# Designing a minibinder against a RelB/DinJ family antitoxin

The target is a type II toxin-antitoxin system RelB/DinJ family antitoxin from Raoultibacter.

Target sequence: MYTTVSARLDARLKEEAEAVLSALGISHSAAIAALYSQIVFQQGLPFDVRIPRKNARMGLSYWELRDAVRGIAESCEVRAVWLYGPYATGAADAGSSIDLRIDAEEGSDFDTESFARAVEHLLGVPVRASLTPNLSRKFLNAIKETEEILYERG

Starting binder sequence: SEDDDGPLTLEEMLERAAELARAGDFDGAYRLEERQAKTMSPEEKRIAMRDFVPILRDAREALRQ

The two are predicted to dock like this:
Amino acid sequence: MYTTVSARLDARLKEEAEAVLSALGISHSAAIAALYSQIVFQQGLPFDVRIPRKNARMGLSYWELRDAVRGIAESCEVRAVWLYGPYATGAADAGSSIDLRIDAEEGSDFDTESFARAVEHLLGVPVRASLTPNLSRKFLNAIKETEEILYERG
Amino acid sequence: SEDDDGPLTLEEMLERAAELARAGDFDGAYRLEERQAKTMSPEEKRIAMRDFVPILRDAREALRQ
Repeated sequence: MYTTVSARLDARLKEEAEAVLSALGISHSAAIAALYSQIVFQQGLPFDVRIPRKNARMGLSYWELRDAVRGIAESCEVRAVWLYGPYATGAADAGSSIDLRIDAEEGSDFDTESFARAVEHLLGVPVRASLTPNLSRKFLNAIKETEEILYERG
Repeated sequence: SEDDDGPLTLEEMLERAAELARAGDFDGAYRLEERQAKTMSPEEKRIAMRDFVPILRDAREALRQ
């Protein structure tokens, strides 16, 4: 035996949501039925309704990025840190990582993961760091024209 | 003439940073962005980040030639 559910929604939200469902080939009724099924199965909502804490960093300035990298690099065995990837080319969006190329001091036991996590902690943006010897010559040539120096030991 | 050392609009800041970088004064460009970042909204910072790094890179390439 079937019954109905009604809800008042913001008209723009409803239109946009229905357009997405239509593109996926899912009817409005099927989407609601699937949601209710999951609520019952999980004994809760199948997603976090809370607005995520600021997950996408908005308003990262170049100075903030440079200052964070320099502040950590000063106490590490690194000779230079270069920015490449979307933040260097101007193509970064909310899902982008900060990509760093690192010249470590010769013979050091530099820990790139710890460096990346420290910068990530300060900035709230995902960071990937790679040692220069671990990058191919082809890759290095490809980023040469777009990379930007952030830190160089004087 | 009209040498303004106060807060700049985002566009003015980017133009002045480009001039400094083209003249080889990269530290001046960094300090300008640092100063203006204190008054920029999150959206202004996003736009500045998008545009500032290419400005520095283009200036370095031009000076290398």

All structures and binding effects described here are predicted by computation, and none has been measured.

## Trial 1

With p.Glu33Arg + p.Pro42Arg, the binder is disfavored by the calculation relative to the starting design, which is the first template (the best design so far). The arginines enter helices 2 and 3, respectively. Neither design docks reliably, so contacts cannot explain the difference. The template is kept.

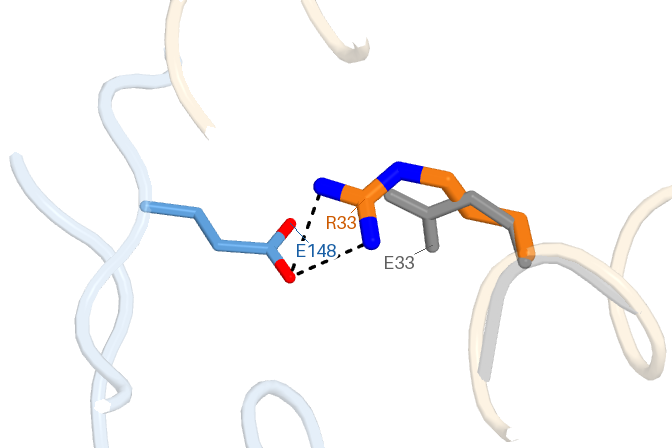
The p.Glu33Arg change near target Glu148, with the old binder superposed on the new pose; old side chains are gray, new ones orange and target residues blue. Only one of the repeated predictions is pictured each time, with dashes for its possible hydrogen bonds; the text follows the consensus of the predictions, so the two can differ.

## Trial 2

The pair p.Met49Phe + p.Pro54Arg improves the modelled interface and gives the new template. The binder now has a defined pose, in which Phe49, on helix 3, nestles among target Leu60, Ser61, Tyr62, Leu65, Leu83 and Tyr87. A rigid aromatic ring suits this largely hydrophobic pocket. Arg54 makes no lasting target contact, although removing a proline may steady helix 3. Either change, or both, could be responsible.

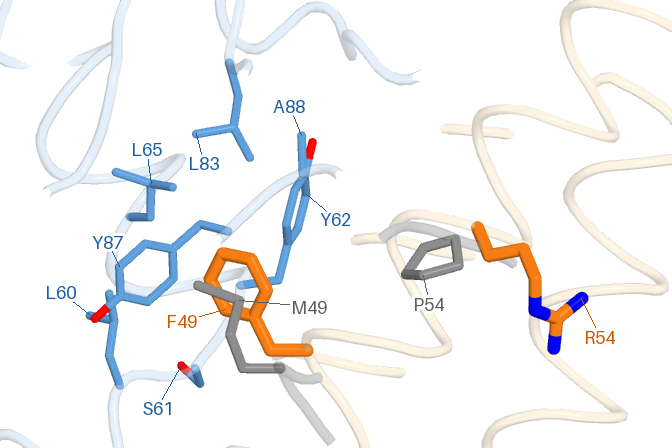
The p.Met49Phe + p.Pro54Arg changes, with target residues including Leu60, Tyr62, Leu65 and Tyr87.

## Trial 3

After p.Glu33Val + p.Phe49Leu, predicted affinity falls sharply, and the template stays. In the template, Glu33 lies against target Tyr62 and Trp63 and hydrogen-bonds to their backbone, which a valine side chain cannot do. Leucine keeps position 49 hydrophobic but offers the pocket less surface. The variant has no reliable pose, and either loss might explain that.

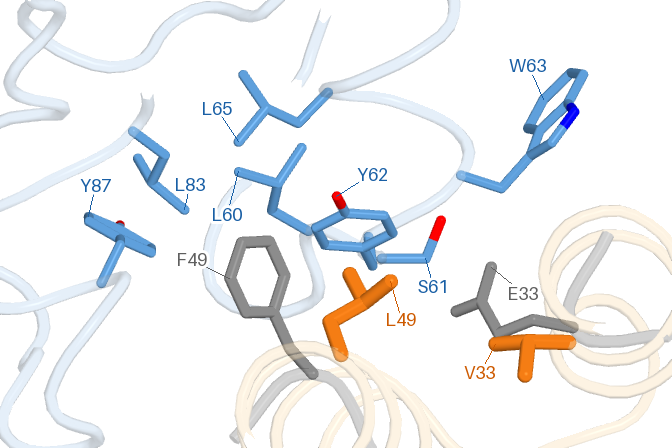
The p.Glu33Val + p.Phe49Leu changes superposed on the template's pose, with target Tyr62, Trp63 and their neighbors.

## Trial 4

The variant p.Arg46Leu + p.Phe52Val is expected to be a much weaker binder and is discarded. Both positions are on helix 3, where Arg46 only grazes target Met58 and Phe52 rests against target Tyr62. Valine is smaller than phenylalanine and less suited to a helix, which may contribute to the loss of a defined pose, but the two effects cannot be separated.

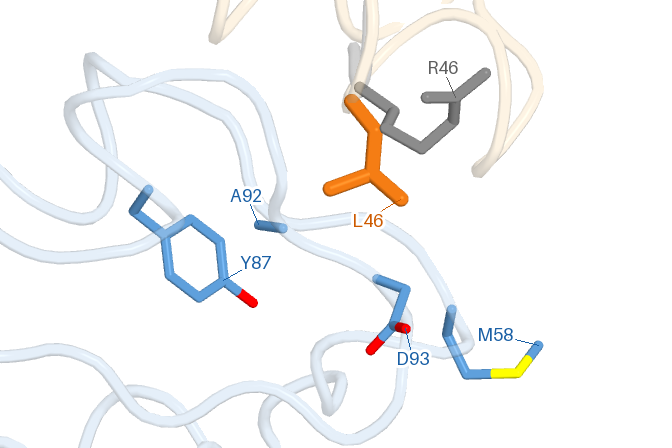
The p.Arg46Leu change with target Met58, Tyr87, Ala92 and Asp93.

## Trial 5

Introducing p.Tyr30Asn + p.Phe49Met makes the modelled interface deteriorate severely, so the template stands. Tyr30, on helix 2, normally lies against target Tyr62 and Arg66, and a small polar asparagine is unlikely to cover the same surface. Position 49 reverts to its original flexible methionine. With both rings gone, the binder no longer docks convincingly.

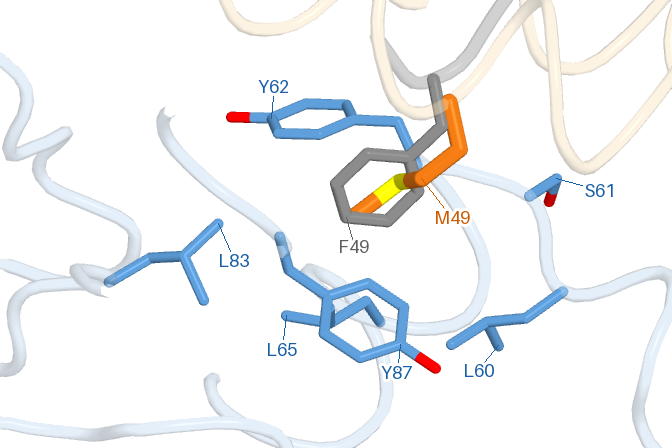
The p.Phe49Met change with target residues including Leu60, Tyr62, Leu83 and Tyr87.

## Trial 6

The single change p.Tyr30Arg lowers predicted affinity and is not kept. Arg30 gives up the tyrosine's contacts with target Tyr62 and Arg66, instead touching target Trp63 and forming a salt bridge with Asp67. Binder Phe52 and Leu56 also gain contact with Trp63, but Glu33 loses its backbone hydrogen bonds and its packing against Tyr62. The new ion pair apparently does not compensate for this rearrangement.

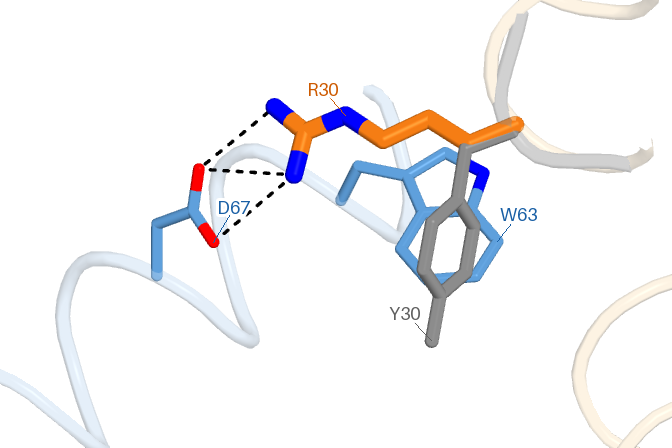
The p.Tyr30Arg change near target Trp63 and Asp67, with the old binder superposed on the new pose.

## Trial 7

On its own, p.Tyr30Ile is strongly disfavored by the calculation, leaving the template in place. No dependable pose remains. Hydrophobicity alone therefore seems insufficient at position 30: a flat ring can lie against target Tyr62 and Arg66 in a way that a short, branched side chain probably cannot.

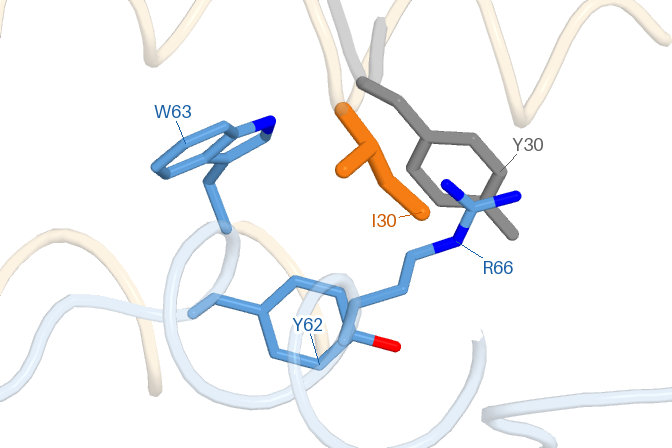
The p.Tyr30Ile change superposed on the template's pose, with target Tyr62, Trp63 and Arg66.

## Trial 8

Predicted affinity rises with p.Ala37Ser, which joins the template. Alanine and serine at this helix 2 position both make only marginal contact with target Ser61, so the contacts do not explain the gain. Serine does put a hydroxyl near a polar target residue while adding little bulk.

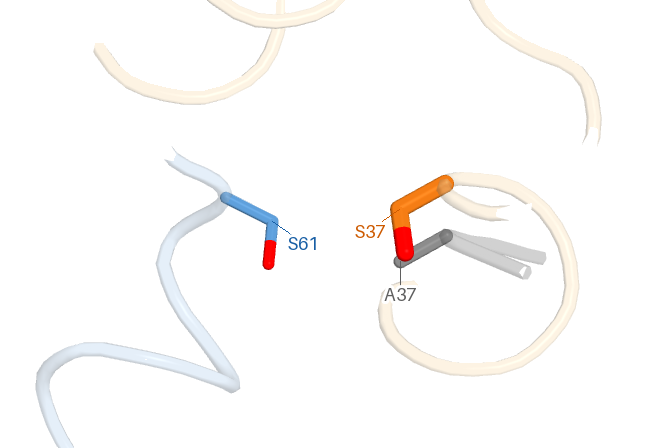
The p.Ala37Ser change beside target Ser61.

## Trial 9

Combining p.Leu10Ala + p.Glu61Arg gives what is expected to be a stronger binder, and both changes are carried forward. Position 10, on helix 1, has no persistent target contact before or after. On helix 3, Glu61 has none either, whereas Arg61 forms a salt bridge with target Glu145. Reversing the charge beside this acidic loop is a plausible explanation, though it is not tested alone.

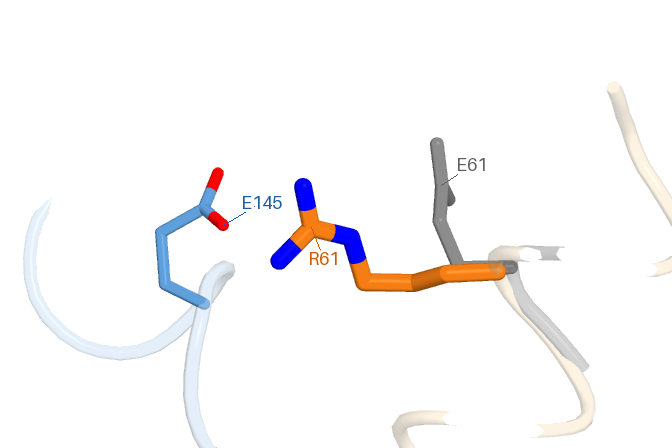
The p.Glu61Arg change with target Glu145.

## Trial 10

With p.Arg46Leu + p.Leu56Ile, the modelled interface deteriorates markedly, and the template is retained. Where Arg46 only brushes target Ala92, Leu46 packs against Ala92 and Asp93. However, Ile56 keeps only the contact with target Glu148, losing the one Leu56 makes with Tyr62.

Elsewhere, binder Val53 loses Glu148, and binder Lys45 approaches the similarly charged target Arg57. These costs appear to outweigh the gains, which include binder Glu33 touching target Ser61 and binder Arg61 hydrogen-bonding to the backbone of target Lys144.

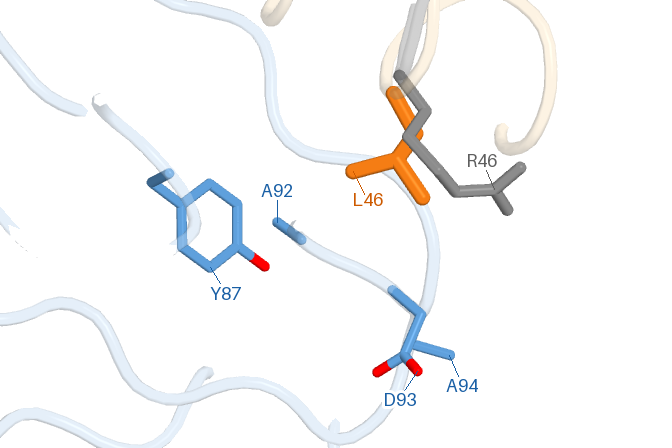
The p.Arg46Leu change with target Tyr87, Ala92, Asp93 and Ala94.

## Trial 11

The change p.Pro7Ile leaves predicted affinity essentially unchanged and is not adopted. This fits its location in a loop near the binder's N-terminus, where neither residue engages the target consistently.

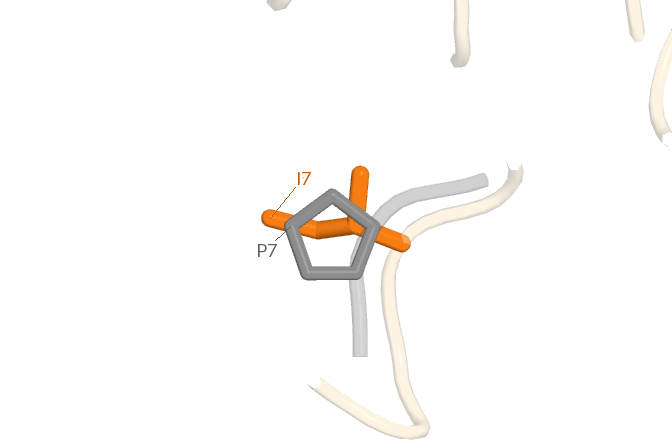
The p.Pro7Ile change, with no target residue close enough to be drawn.

## Trial 12

The pair p.Pro7Ile + p.Met40Tyr is favored by the calculation and becomes the template. Neither loop position holds a target contact before or after, but binder Ser37 gains a hydrogen bond to target Ser61. Since p.Pro7Ile alone makes little difference, the gain probably needs Tyr40, with or without help from Ile7. It may act indirectly, by adjusting the loop between helices 2 and 3.

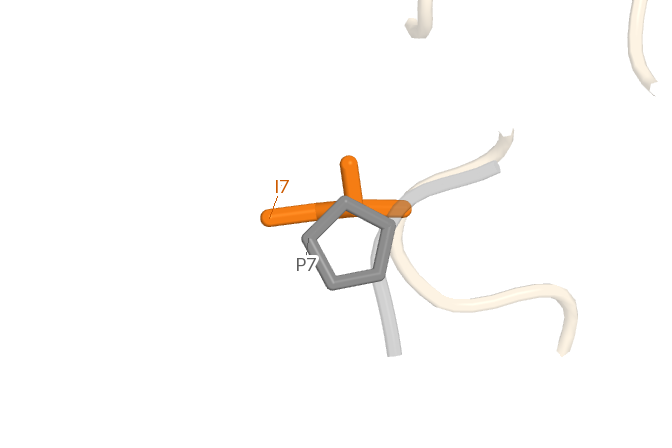
The p.Pro7Ile change, shown without target residues because none is nearby.

## Trial 13

A far weaker binder is expected from p.Glu33Ala + p.Phe49Leu, so neither change is kept. Alanine removes the carboxylate that bonds to the backbone of target Tyr62 and Trp63, and leucine again replaces the ring in the hydrophobic pocket. As in trial 3, docking becomes unreliable, and the individual contributions remain unresolved.

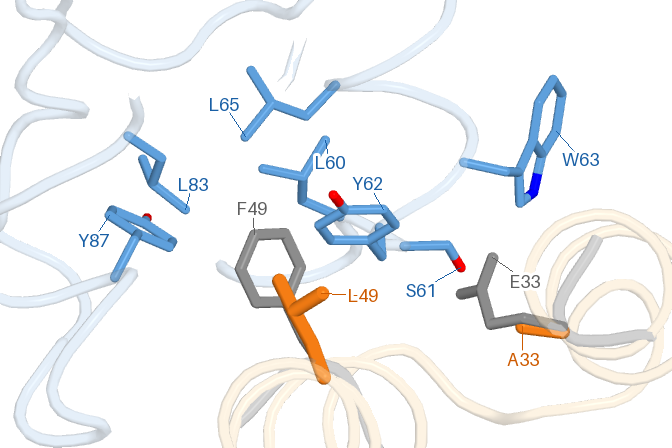
The p.Glu33Ala + p.Phe49Leu changes superposed on the template's pose, with target Tyr62, Trp63 and their neighbors.

## Trial 14

Predicted affinity falls steeply with p.Glu33Arg + p.Phe52His, and the template is unchanged. Arginine is a hydrogen-bond donor and cannot replace Glu33 as an acceptor for the backbone of target Tyr62 and Trp63. Histidine offers Tyr62 a smaller, more polar ring than Phe52 does. The pose is lost even with Phe49 present, suggesting that this pocket residue is not sufficient by itself.

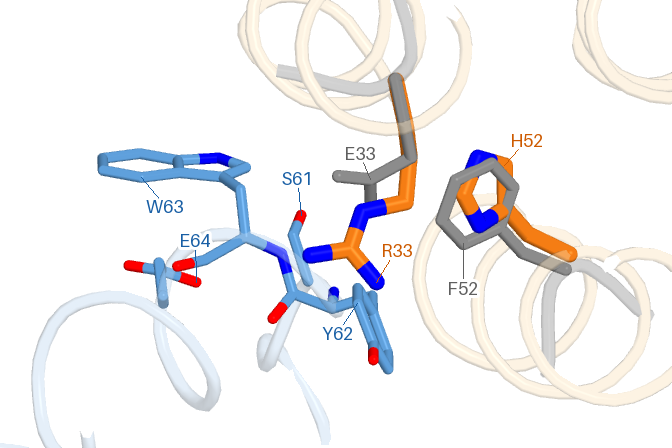
The p.Glu33Arg + p.Phe52His changes superposed on the template's pose, with target Ser61, Tyr62, Trp63 and Glu64.

## Trial 15

The calculation strongly disfavors p.Tyr30Leu + p.Ser37Glu, and the template remains. Leu30 preserves contact with target Tyr62 and Arg66. Glu37 touches target Ser61, but lacks the hydrogen bonds Ser37 makes to Ser61 and Trp63, and brings negative charge close to target Glu64.

Binder Glu33 also stops packing against Tyr62, binder Lys38 leaves Trp63, and binder Arg57 loses its bond to the backbone of target Glu145. Charge repulsion may contribute, though the missing ring at position 30 could matter too.

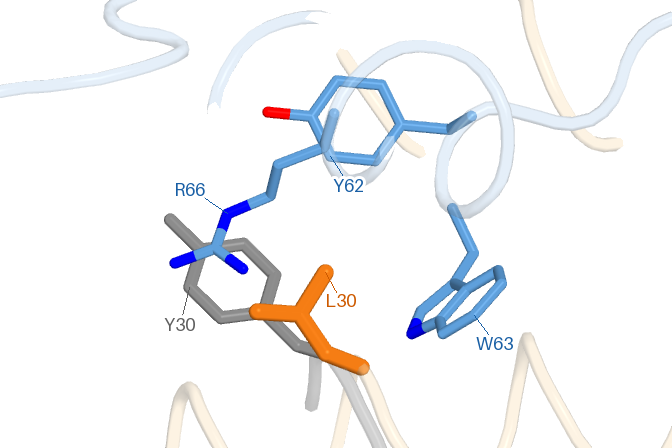
The p.Tyr30Leu change with target Tyr62, Trp63 and Arg66.

## Trial 16

Under p.Tyr30Ala + p.Leu56Arg, the modelled interface deteriorates greatly, and the variant is set aside. Ala30 loses target Tyr62 and scarcely reaches Arg66. Arg56 forms a salt bridge with target Glu148, but abandons the leucine's packing against Tyr62 and sits near the positive Arg66.

Binder Lys45 gains a salt bridge with target Glu64, and binder Pro42 meets target Arg57. Meanwhile, binder Ser37, Arg57 and Arg60 lose contacts with target Ser61, Glu145 and Ile149, respectively. Added ion pairs again seem a poor exchange for packing around Tyr62.

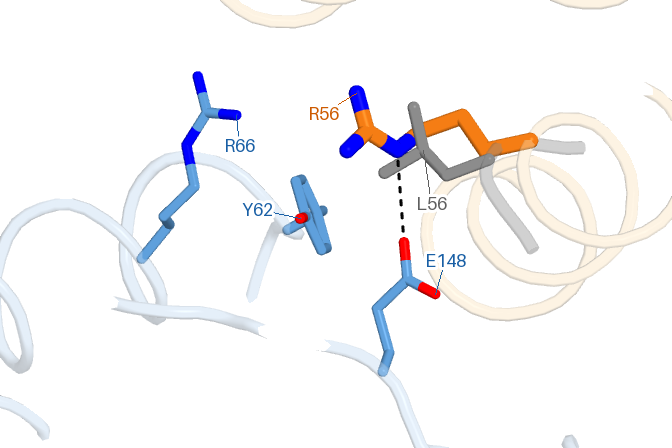
The p.Leu56Arg change with target Tyr62, Arg66 and Glu148.

## The final design

The best design is the template from trial 12, carrying p.Pro7Ile + p.Leu10Ala + p.Ala37Ser + p.Met40Tyr + p.Phe49Met's reverse, p.Met49Phe, together with p.Pro54Arg + p.Glu61Arg. Its interface is confidently modelled, and it is expected to be a much stronger binder than the starting design.

Final binder sequence: SEDDDGILTAEEMLERAAELARAGDFDGAYRLEERQSKTYSPEEKRIAFRDFVRILRDARRALRQ

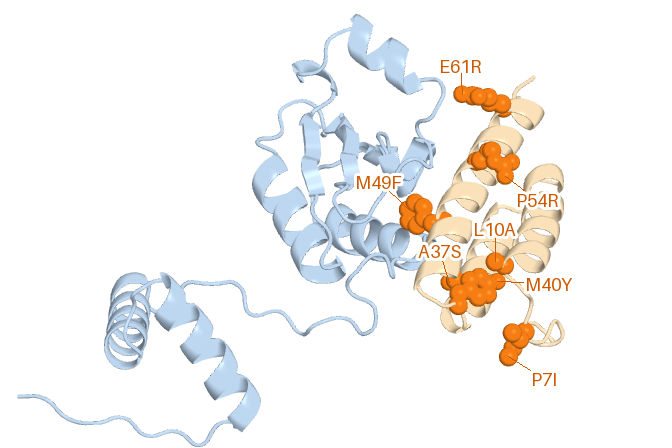
The final complex, with the target pale blue, the binder pale orange and side chains that differ from the start shown as orange spheres.

## What this target wants from a binder

The predictions favor hydrophobic packing centered on target Tyr62. Binder Phe49 fills the adjoining pocket, while Tyr30, Phe52, Val53 and Leu56 gather around Tyr62 itself. The case for an aromatic residue is most direct at position 30, where single changes are tested. At positions 49, 52 and 56 it is paired changes that support keeping phenylalanine, phenylalanine and leucine.

Polar contacts complete the modelled interface. Position 33 appears to need an acceptor such as glutamate for the backbone of target Tyr62 and Trp63, and position 37 a small hydroxyl side chain for Ser61 and Trp63. On helix 3, binder Arg57 bonds to the backbone of target Ala88, Glu145 and Thr146, while Arg60 and Arg61 pair with target Glu148 and Glu145, respectively.

The calculations disfavor variants that remove the interface's aromatic rings, place like charges near target Glu64 or Arg66, or gain salt bridges at the expense of packing around Tyr62.